Mutational analysis of a nanobody against a bacterial response regulator receiver protein

Target, response regulator receiver protein: MRKILIIDDSLYQRRSIRKILSQKPYEIQEATNGREGLEMLKSYQPDCVILDILMPDMDGLAFLATTQKQGETTPIIVLTADIQETTRRECQRLGASAIEYKPLSPLDSEKFLEMVERIIQSKGGAST

Starting nanobody, numbered sequentially along the chain: EVQLVESGGGLVQAGGSLRLSCVASGINIEDEVMAWYRQPPGNERDWVATIYDELTIYADSVKGRFTVSRDNAKNTLYLQMNSLEPEDTATYYCWDMIRDIWGQGTLVTVSS

Co-folded model of the target and the binder:
């Protein structure tokens, strides 16, 4: 069973993401802030992280910088409302596996799921 | 062994300033993702600021009043606190986010 960690300070956003992911047999846990997210990355050991950049307690870029310097290999998908090119470039520099933008339309949700599956599969063979 | 030691706390009147220091050993602070947190009496630790590479990020409650900086030659992280108010009263901690190591904290008390 593939494990997903959602890191986003907004209950509404976490519920929206969970609803999209519910179309697949994912195990899902949530962190409400970046510090909790770093802790859960170690304890939960997810197959993929979905990270919001715009968090009030820890910039998601600081999260990416931390995991990159730690040598973390778990793929991190950024899902953010920040459409600035500078944010995109920094996420790429810091090792994000993909950068996607909120809000996700119904059509975007299907493509988002396919991308999540592709990223998890490309980083490991049979995961179990 | 990695250690973080905060200093510079004390009693200050409202409107005053303090500079906190966090001296690191066992790491090169320029390579780390460092943060300041504070714990008001009887409360949880609250984020204050983060610094990594050339970027600094602040909590809304301190933006414009506090400044984080680094002196790599002294392997020291600083927090310059200006325009202090009684609600800034807390124990201040530095945190190495990569290694998940905290200092022991330094107490700041702001009197009215």
């Amino acid at each position: 069973m593939r494990k997903i960690l959602i890191i986003d300070d907004s209950l509404y956003q976490r519920r929206s993401i969970r609803k999209i992911l519910s179309q697949k047999p994912y195990e899902i846990q949530e962190a409400t802030n970046g510090r909790e997210g770093l802790e859960m990355l170690k304890s939960y050991q997810p197959d993929c992280v979905i990270l919001d950049i715009l968090m009030p307690d820890m910039d998601g870029l600081a999260f990416l910088a931390t995991t990159q310097k730690q040598g973390e290999t778990t793929p991190i998908i950024v899902l953010t409302a920040d459409i600035q090119e500078t944010t995109r470039r920094e996420c790429q520099r810091l090792g994000a596996s993909a950068i996607e933008y909120k809000p996700l339309s119904p059509l975007d949700s299907e493509k988002f799921l396919e991308m999540v599956e592709r990223i998890i599969q490309s980083k490991g063979g049979a995961s179990t | 062994e990695v250690q973080l030691v905060e200093s510079g706390g004390g009693l200050v009147q409202a409107g005053g300033s303090l500079r906190l220091s966090c001296v690191a050993s066992g790491i090169n602070i320029e390579d780390e993702v460092m943060a300041w947190y504070r714990q008001p009496p009887g409360n949880e630790r609250d984020w204050v600021a983060t610094i990594y590479d050339e970027l600094t990020i602040y909590a809304d409650s301190v933006k414009g009043r506090f400044t984080v900086s680094r002196d790599n030659a002294k392997n020291t992280l600083y927090l310059q606190m200006n325009s202090l108010e009684p609600e800034d009263t807390a124990t201040y901690y530095c945190w190495d986010m990569i290694r998940d190591i905290w200092g022991q904290g330094t107490l700041v008390t702001v009197s009215s």

All structures and binding outcomes were computed, with each outcome resting on the assessment of a predicted interface and not on measurement.

The first variant, Y52A/I57Y, altered the nanobody's CDR2. Tyr52 had packed against target Leu61, Ala62, Ala65 and Leu94, and Ile57 against target Asp59. The variant greatly underperformed the starting design in silico and yielded no reliable pose. Alanine probably left a hydrophobic helical patch uncovered, although the bulkier residue at 57 may also have contributed.

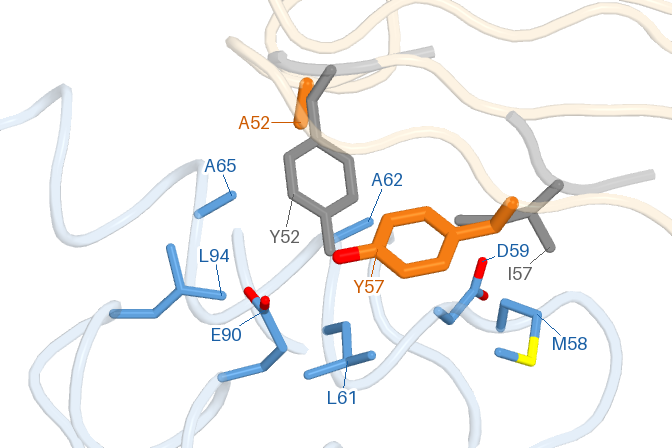
Y52A/I57Y near target Asp59, Leu61, Ala62, Ala65 and Leu94, with old side chains gray, new ones orange and target residues blue. Dashes in these pictures mark polar contacts in a single prediction; the text follows the consensus of the predictions, so the two can differ.

V33S/I98W changed Val33 in CDR1, which lay against target Ala65, Thr66 and Lys69, and Ile98 in CDR3, which touched target Thr66 and Lys69 and both packed and made a backbone hydrogen bond with Gln70. Predicted binding was much weaker, with no dependable placement. Serine offers little nonpolar surface, and tryptophan may have been too large to sit against this helix.

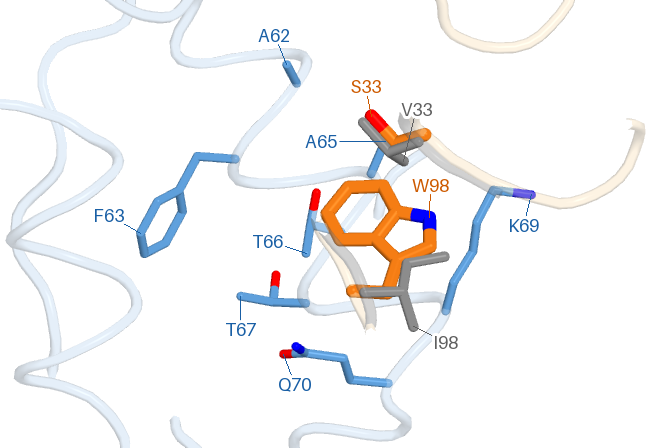
V33S/I98W, overlaid on the earlier pose, near target Ala65, Thr66, Lys69 and Gln70.

V33P/I98P placed proline at the same two helix-facing positions. It outperformed the starting design in silico and became the incumbent. Pro33 kept valine's contacts, while Pro98 retained Thr66, Lys69 and the backbone bond but no longer packed against Gln70. Elsewhere, nanobody Trp47 gained a hydrogen bond to the target Asp57 backbone, Ile57 reached target Met58, and Asp53 lost its salt bridge to target Lys69. Compact nonpolar rings plausibly preserved the packing while stiffening the loops.

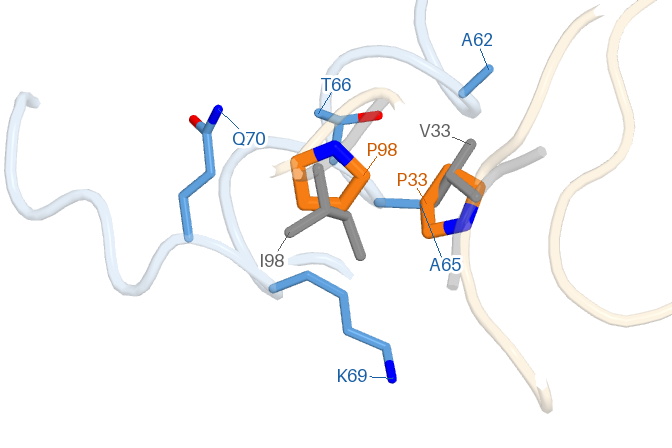
V33P/I98P beside target Ala65, Thr66, Lys69 and Gln70.

In I57N/M97V, the replaced residues were Ile57, against target Met58 and Asp59, and CDR3 Met97, against target Met58 and Thr66. This variant fell far below the incumbent in silico and could not be placed with confidence. Short, branched valine may have lacked the reach of methionine, though the effect of asparagine was not separable.

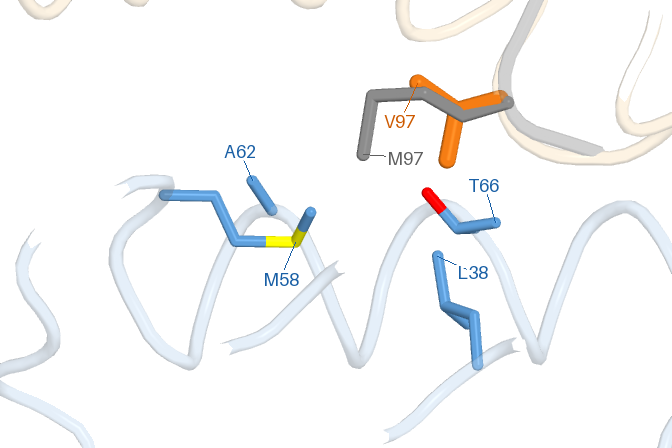
M97V, overlaid on the earlier pose, near target Met58 and Thr66.

Y52S/P98S removed the tyrosine covering target Leu61, Ala62 and Ala65 and the proline resting on target Thr66 and Lys69. Predicted binding weakened sharply, and no convincing complex emerged. Two small polar side chains probably buried too little nonpolar surface.

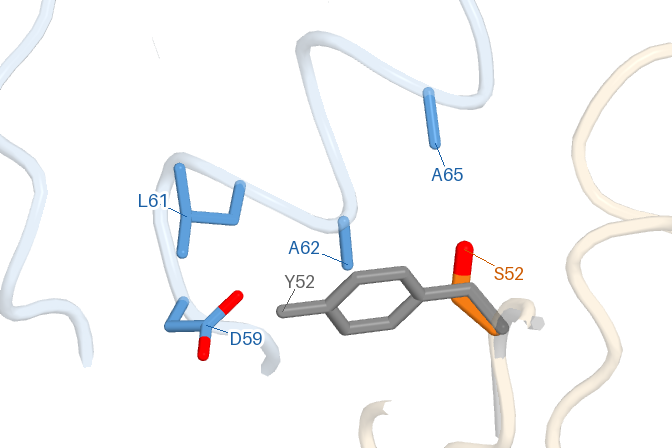
Y52S, overlaid on the earlier pose, near target Leu61, Ala62 and Ala65.

D53S/P98D exchanged CDR2 Asp53, then salt-bridged to target Arg93, along with Pro98 on target Thr66 and Lys69. The pair underperformed by a wide margin in silico, leaving the pose unresolved. Serine could not keep the charge pair, and an aspartate near Lys69 apparently did not make up for that or for the lost proline packing.

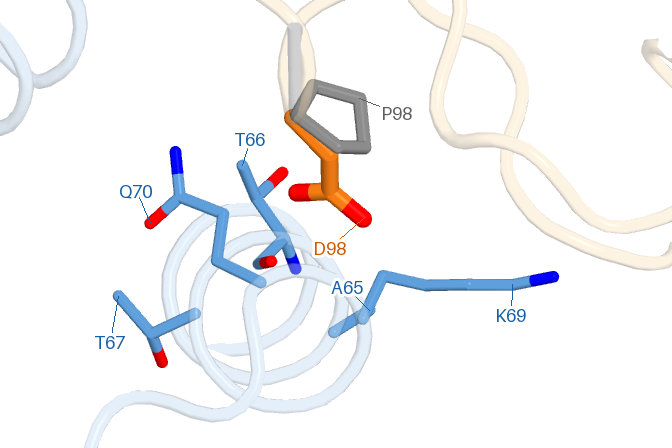
P98D, overlaid on the earlier pose, near target Thr66, Lys69 and Gln70.

L55V/I57S shortened two CDR2 residues: Leu55, which had no persistent target contact, and Ile57, which lay on target Met58 and Asp59. Predicted binding was stronger, and this variant became the incumbent. Val55 remained uninvolved and Ser57 only grazed Asp59. However, nanobody Tyr52 gained a hydrogen bond to target Glu90 and regained Leu94. Nanobody Trp47 now packed on target Met58 but lost its bond to the Asp57 backbone, while Trp95 left Met58. A smaller residue at 57 may have let its neighbors settle differently, although neither mutation was tested alone.

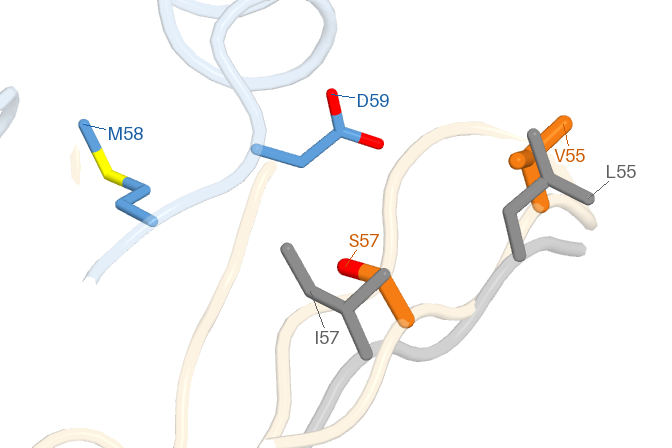
L55V/I57S with target Met58 and Asp59.

Y52F/D100W removed the Tyr52 hydroxyl, bonded to target Glu90, and CDR3 Asp100, salt-bridged to target Lys42. The variant substantially underperformed in silico and gave no trustworthy pose. Phenylalanine retained the ring, so the lost polar contacts or the bulk of tryptophan were the likelier causes. The hydroxyl could not be singled out, since earlier designs had docked without the Glu90 bond.

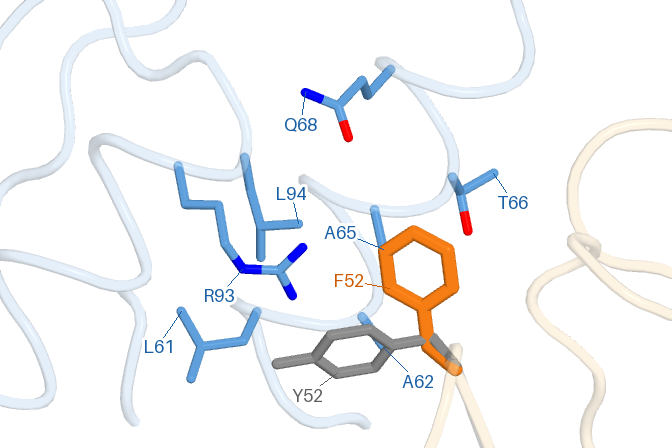
Y52F, overlaid on the earlier pose, near target Leu61, Ala62, Ala65 and Leu94.

Y52E/D100E put glutamate in place of both the ring on the target's hydrophobic patch and the partner of target Lys42. Much weaker binding was predicted, with no settled orientation. Because position 100 kept its charge, the more plausible problem was a carboxylate at 52, facing nonpolar residues and target Glu90.

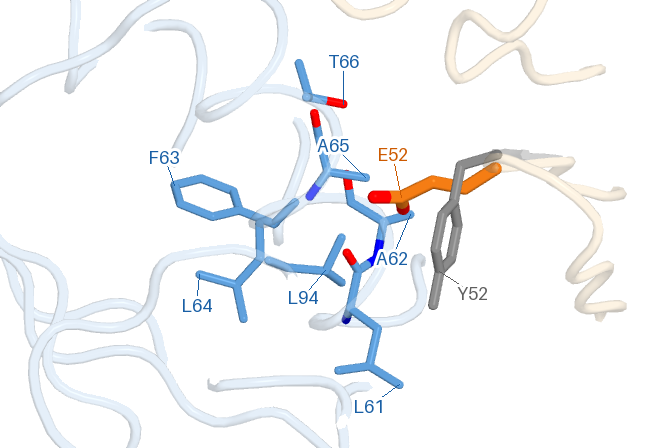
Y52E, overlaid on the earlier pose, near target Leu61, Ala62, Ala65 and Leu94.

Y52K/P98L again replaced Tyr52 on that patch, this time with Pro98, which contacted target Thr66, Lys69 and Gln70. It heavily underperformed the incumbent in silico and lacked a credible pose. Lysine could in principle pair with target Glu90, but it probably made a poor substitute for a flat ring. Leucine's share in the result was unknown.

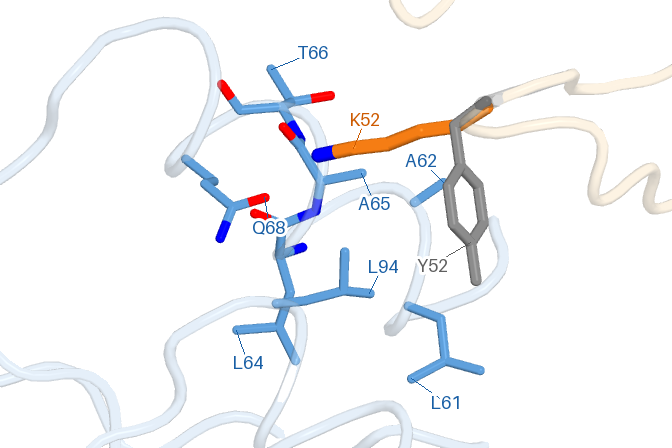
Y52K, overlaid on the earlier pose, near target Leu61, Ala62, Ala65 and Leu94.

P33V/P98I restored the original residues where the prolines had together contacted target Ala65, Thr66, Lys69 and Gln70. The variant outperformed the incumbent in silico and replaced it, keeping Val55 and Ser57. Val33 packed on Ala62, Ala65 and Lys69, and Ile98 kept proline's contacts. Nanobody Asp53 recovered its bridge to target Lys69, Tyr37 bonded to the target Asp57 backbone, and Trp47 reached target Asp59. Three nanobody contacts disappeared: Tyr37 with target Arg35, Trp95 with Leu38, and Asp100 with Lys42. Since the opposite exchange had helped earlier, the preference at 33 and 98 appeared to depend on the CDR2 background.

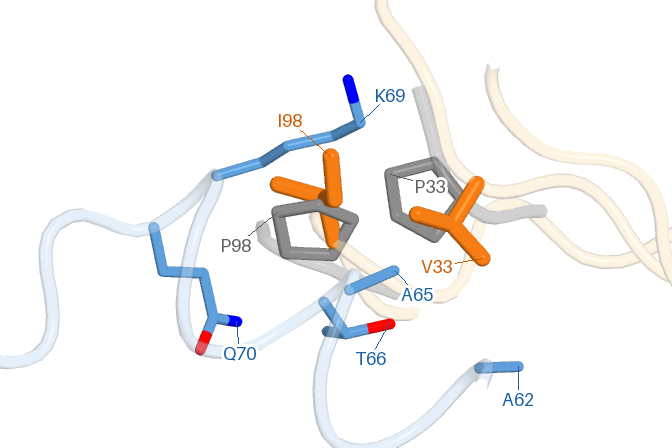
P33V/P98I beside target Ala62, Ala65, Thr66, Lys69 and Gln70.

Y52N/S57D altered Tyr52, on the hydrophobic patch and target Glu90, and Ser57, by then hydrogen-bonded to target Asp59. Predicted binding dropped steeply, and the complex was poorly defined. Asparagine likely covered too little of the patch, while the new aspartate may have been repelled by Asp59.

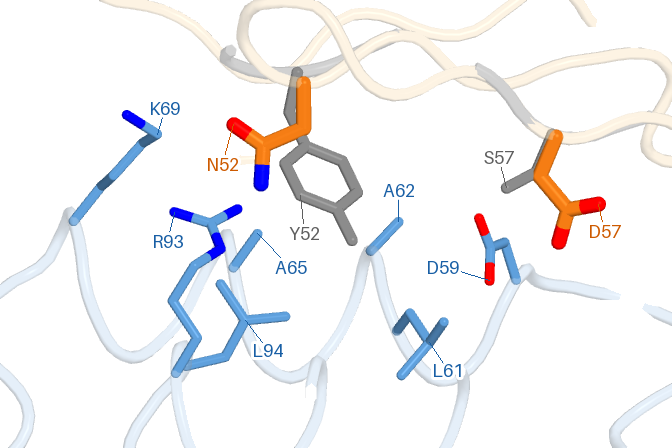
Y52N/S57D, overlaid on the earlier pose, near target Asp59, Leu61, Ala62 and Leu94.

Y52R/D100S combined loss of the same tyrosine contacts with replacement of Asp100, which now only brushed target Arg35. In silico, it underperformed severely and adopted no reliable pose. With Asp100 so lightly engaged, arginine was the likelier cause, bringing positive charge to a nonpolar surface near target Arg93.

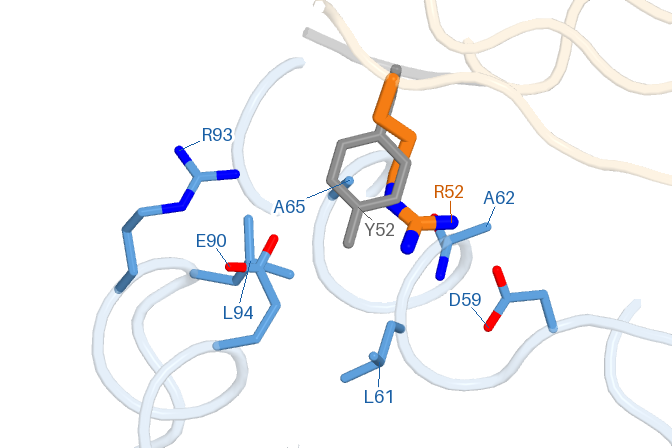
Y52R, overlaid on the earlier pose, near target Leu61, Glu90, Arg93 and Leu94.

D53W/M97F introduced aromatic rings for Asp53, which bridged target Lys69 and Arg93, and Met97, which lay on target Met58 and Ala62. The prediction was for far weaker binding, without a dependable structure. Tryptophan could form neither salt bridge, and rigid phenylalanine may have fitted less well than flexible methionine.

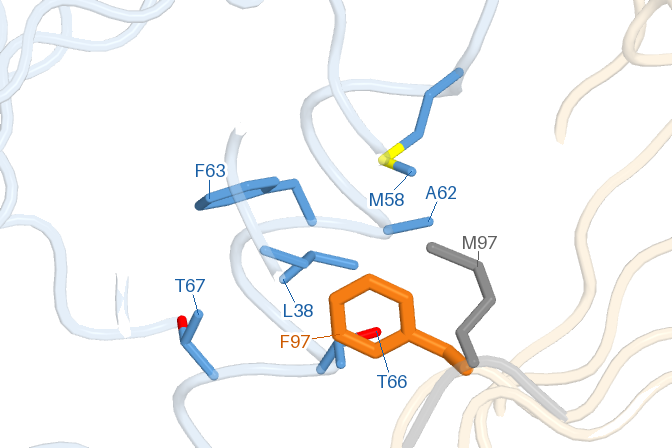
M97F, overlaid on the earlier pose, near target Met58, Ala62 and Thr66.

V33Y/D100Y enlarged Val33, seated against target Ala62, Ala65 and Lys69, and the peripheral Asp100 near target Arg35. This combination underperformed markedly in silico, and its placement was uncertain. A site that had accepted valine and proline probably lacked room for tyrosine.

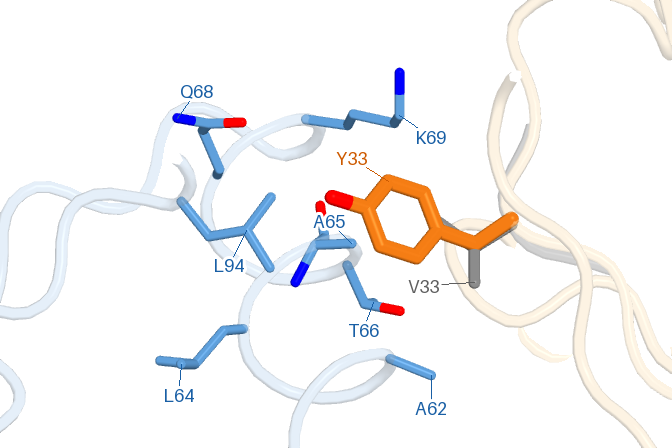
V33Y, overlaid on the earlier pose, near target Ala62, Ala65 and Lys69.

V33Y/Y52V swapped the side chains of two residues that shared target Ala62 and Ala65. Predicted binding was far weaker, and no convincing pose was found. Although the composition was unchanged, a ring at 33 presumably could not replace the reach of Tyr52 toward target Leu61, Leu94 and Glu90.

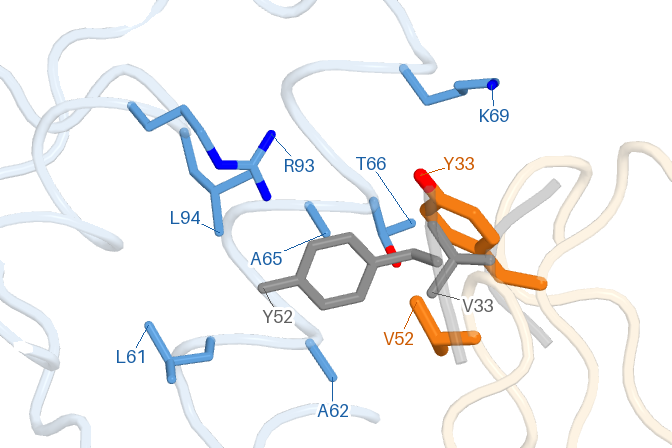
V33Y/Y52V near target Leu61, Ala62, Ala65, Lys69 and Leu94.

Y52L/D53E kept a hydrophobic residue on the patch covered by Tyr52 and an acid where Asp53 paired with target Lys69 and Arg93. It greatly underperformed in silico, with no well-defined complex. Shape and length therefore seemed to matter, as leucine lacks the ring and hydroxyl, and glutamate holds its charge farther out.

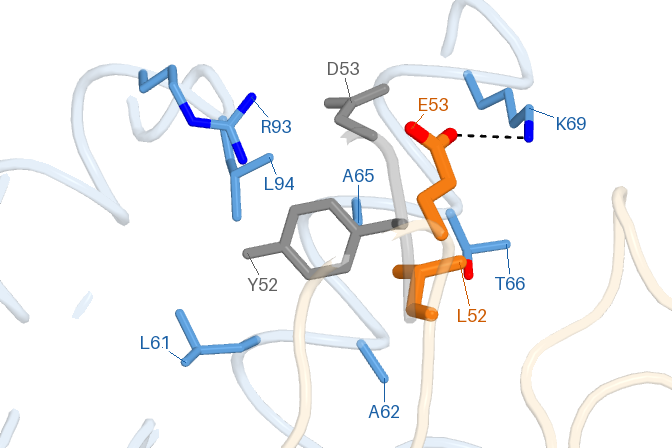
Y52L/D53E near target Leu61, Ala65, Lys69, Arg93 and Leu94.

S57N/M97V replaced the serine bonded to target Asp59 and the methionine on target Met58 and Ala62. As with these substitutions in the earlier background, predicted binding was much weaker and the pose unreliable. Valine's short reach remained a plausible cause, but was still confounded with asparagine.

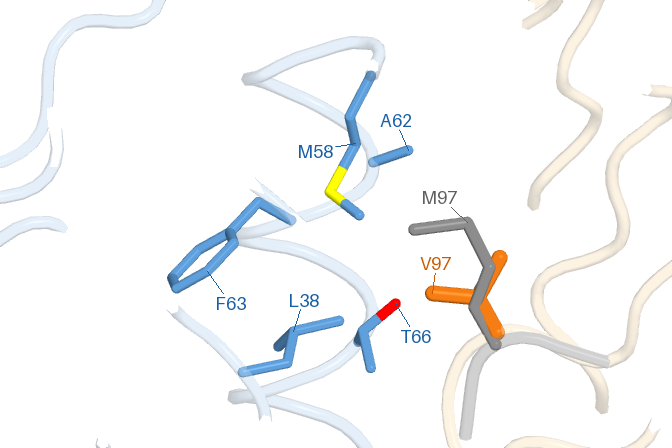
M97V, overlaid on the earlier pose, near target Met58 and Ala62.

S57M/I98K changed Ser57, the partner of target Asp59, and Ile98, which contacted target Thr66, Lys69 and Gln70. The variant underperformed the incumbent by a large margin in silico and was not confidently docked. Methionine gave up serine's hydrogen bond, and the introduced lysine may have been repelled by Lys69.

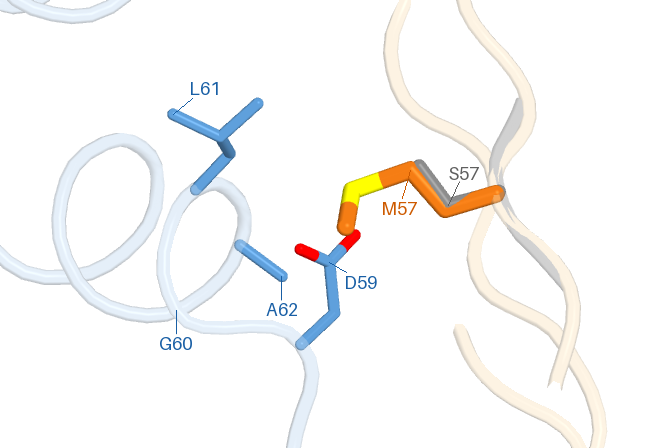
S57M, overlaid on the earlier pose, near target Asp59, Leu61 and Ala62.

The best design was the incumbent produced by P33V/P98I, which differed from the start only by L55V/I57S. Its interface was modelled with confidence, and its predicted binding was much stronger than that of the starting nanobody.

Final sequence: EVQLVESGGGLVQAGGSLRLSCVASGINIEDEVMAWYRQPPGNERDWVATIYDEVTSYADSVKGRFTVSRDNAKNTLYLQMNSLEPEDTATYYCWDMIRDIWGQGTLVTVSS

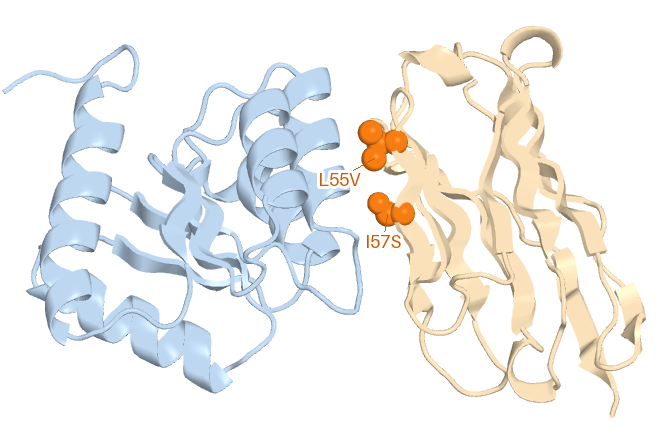
The final complex, with the target pale blue, the nanobody pale orange and side chains differing from the start as orange spheres.

Overall, the predictions favored close nonpolar packing on the target helix from Leu61 to Gln70, bordered by polar contacts. On the nanobody, this meant tyrosine at 52 to cover target Leu61, Ala62, Ala65 and Leu94 and bond to Glu90, and aspartate at 53 to pair with Lys69 and Arg93. Positions 33 and 98 suited compact nonpolar residues, with valine and isoleucine preferred in the final background. Flexible methionine at 97 lay on target Met58 and Ala62, and a small serine at 57 bonded to target Asp59. The unmutated Tyr37, Trp47, Thr50, Trp95 and Trp102 completed the interface, whereas the Asp100 salt bridge appeared dispensable.

The predictions disfavored every tested replacement of Tyr52, Asp53 or Met97, as well as serine or large aromatics at 33 and 98 and charged residues at 98. Because all mutations were made in pairs, these preferences remained inferences about the individual positions.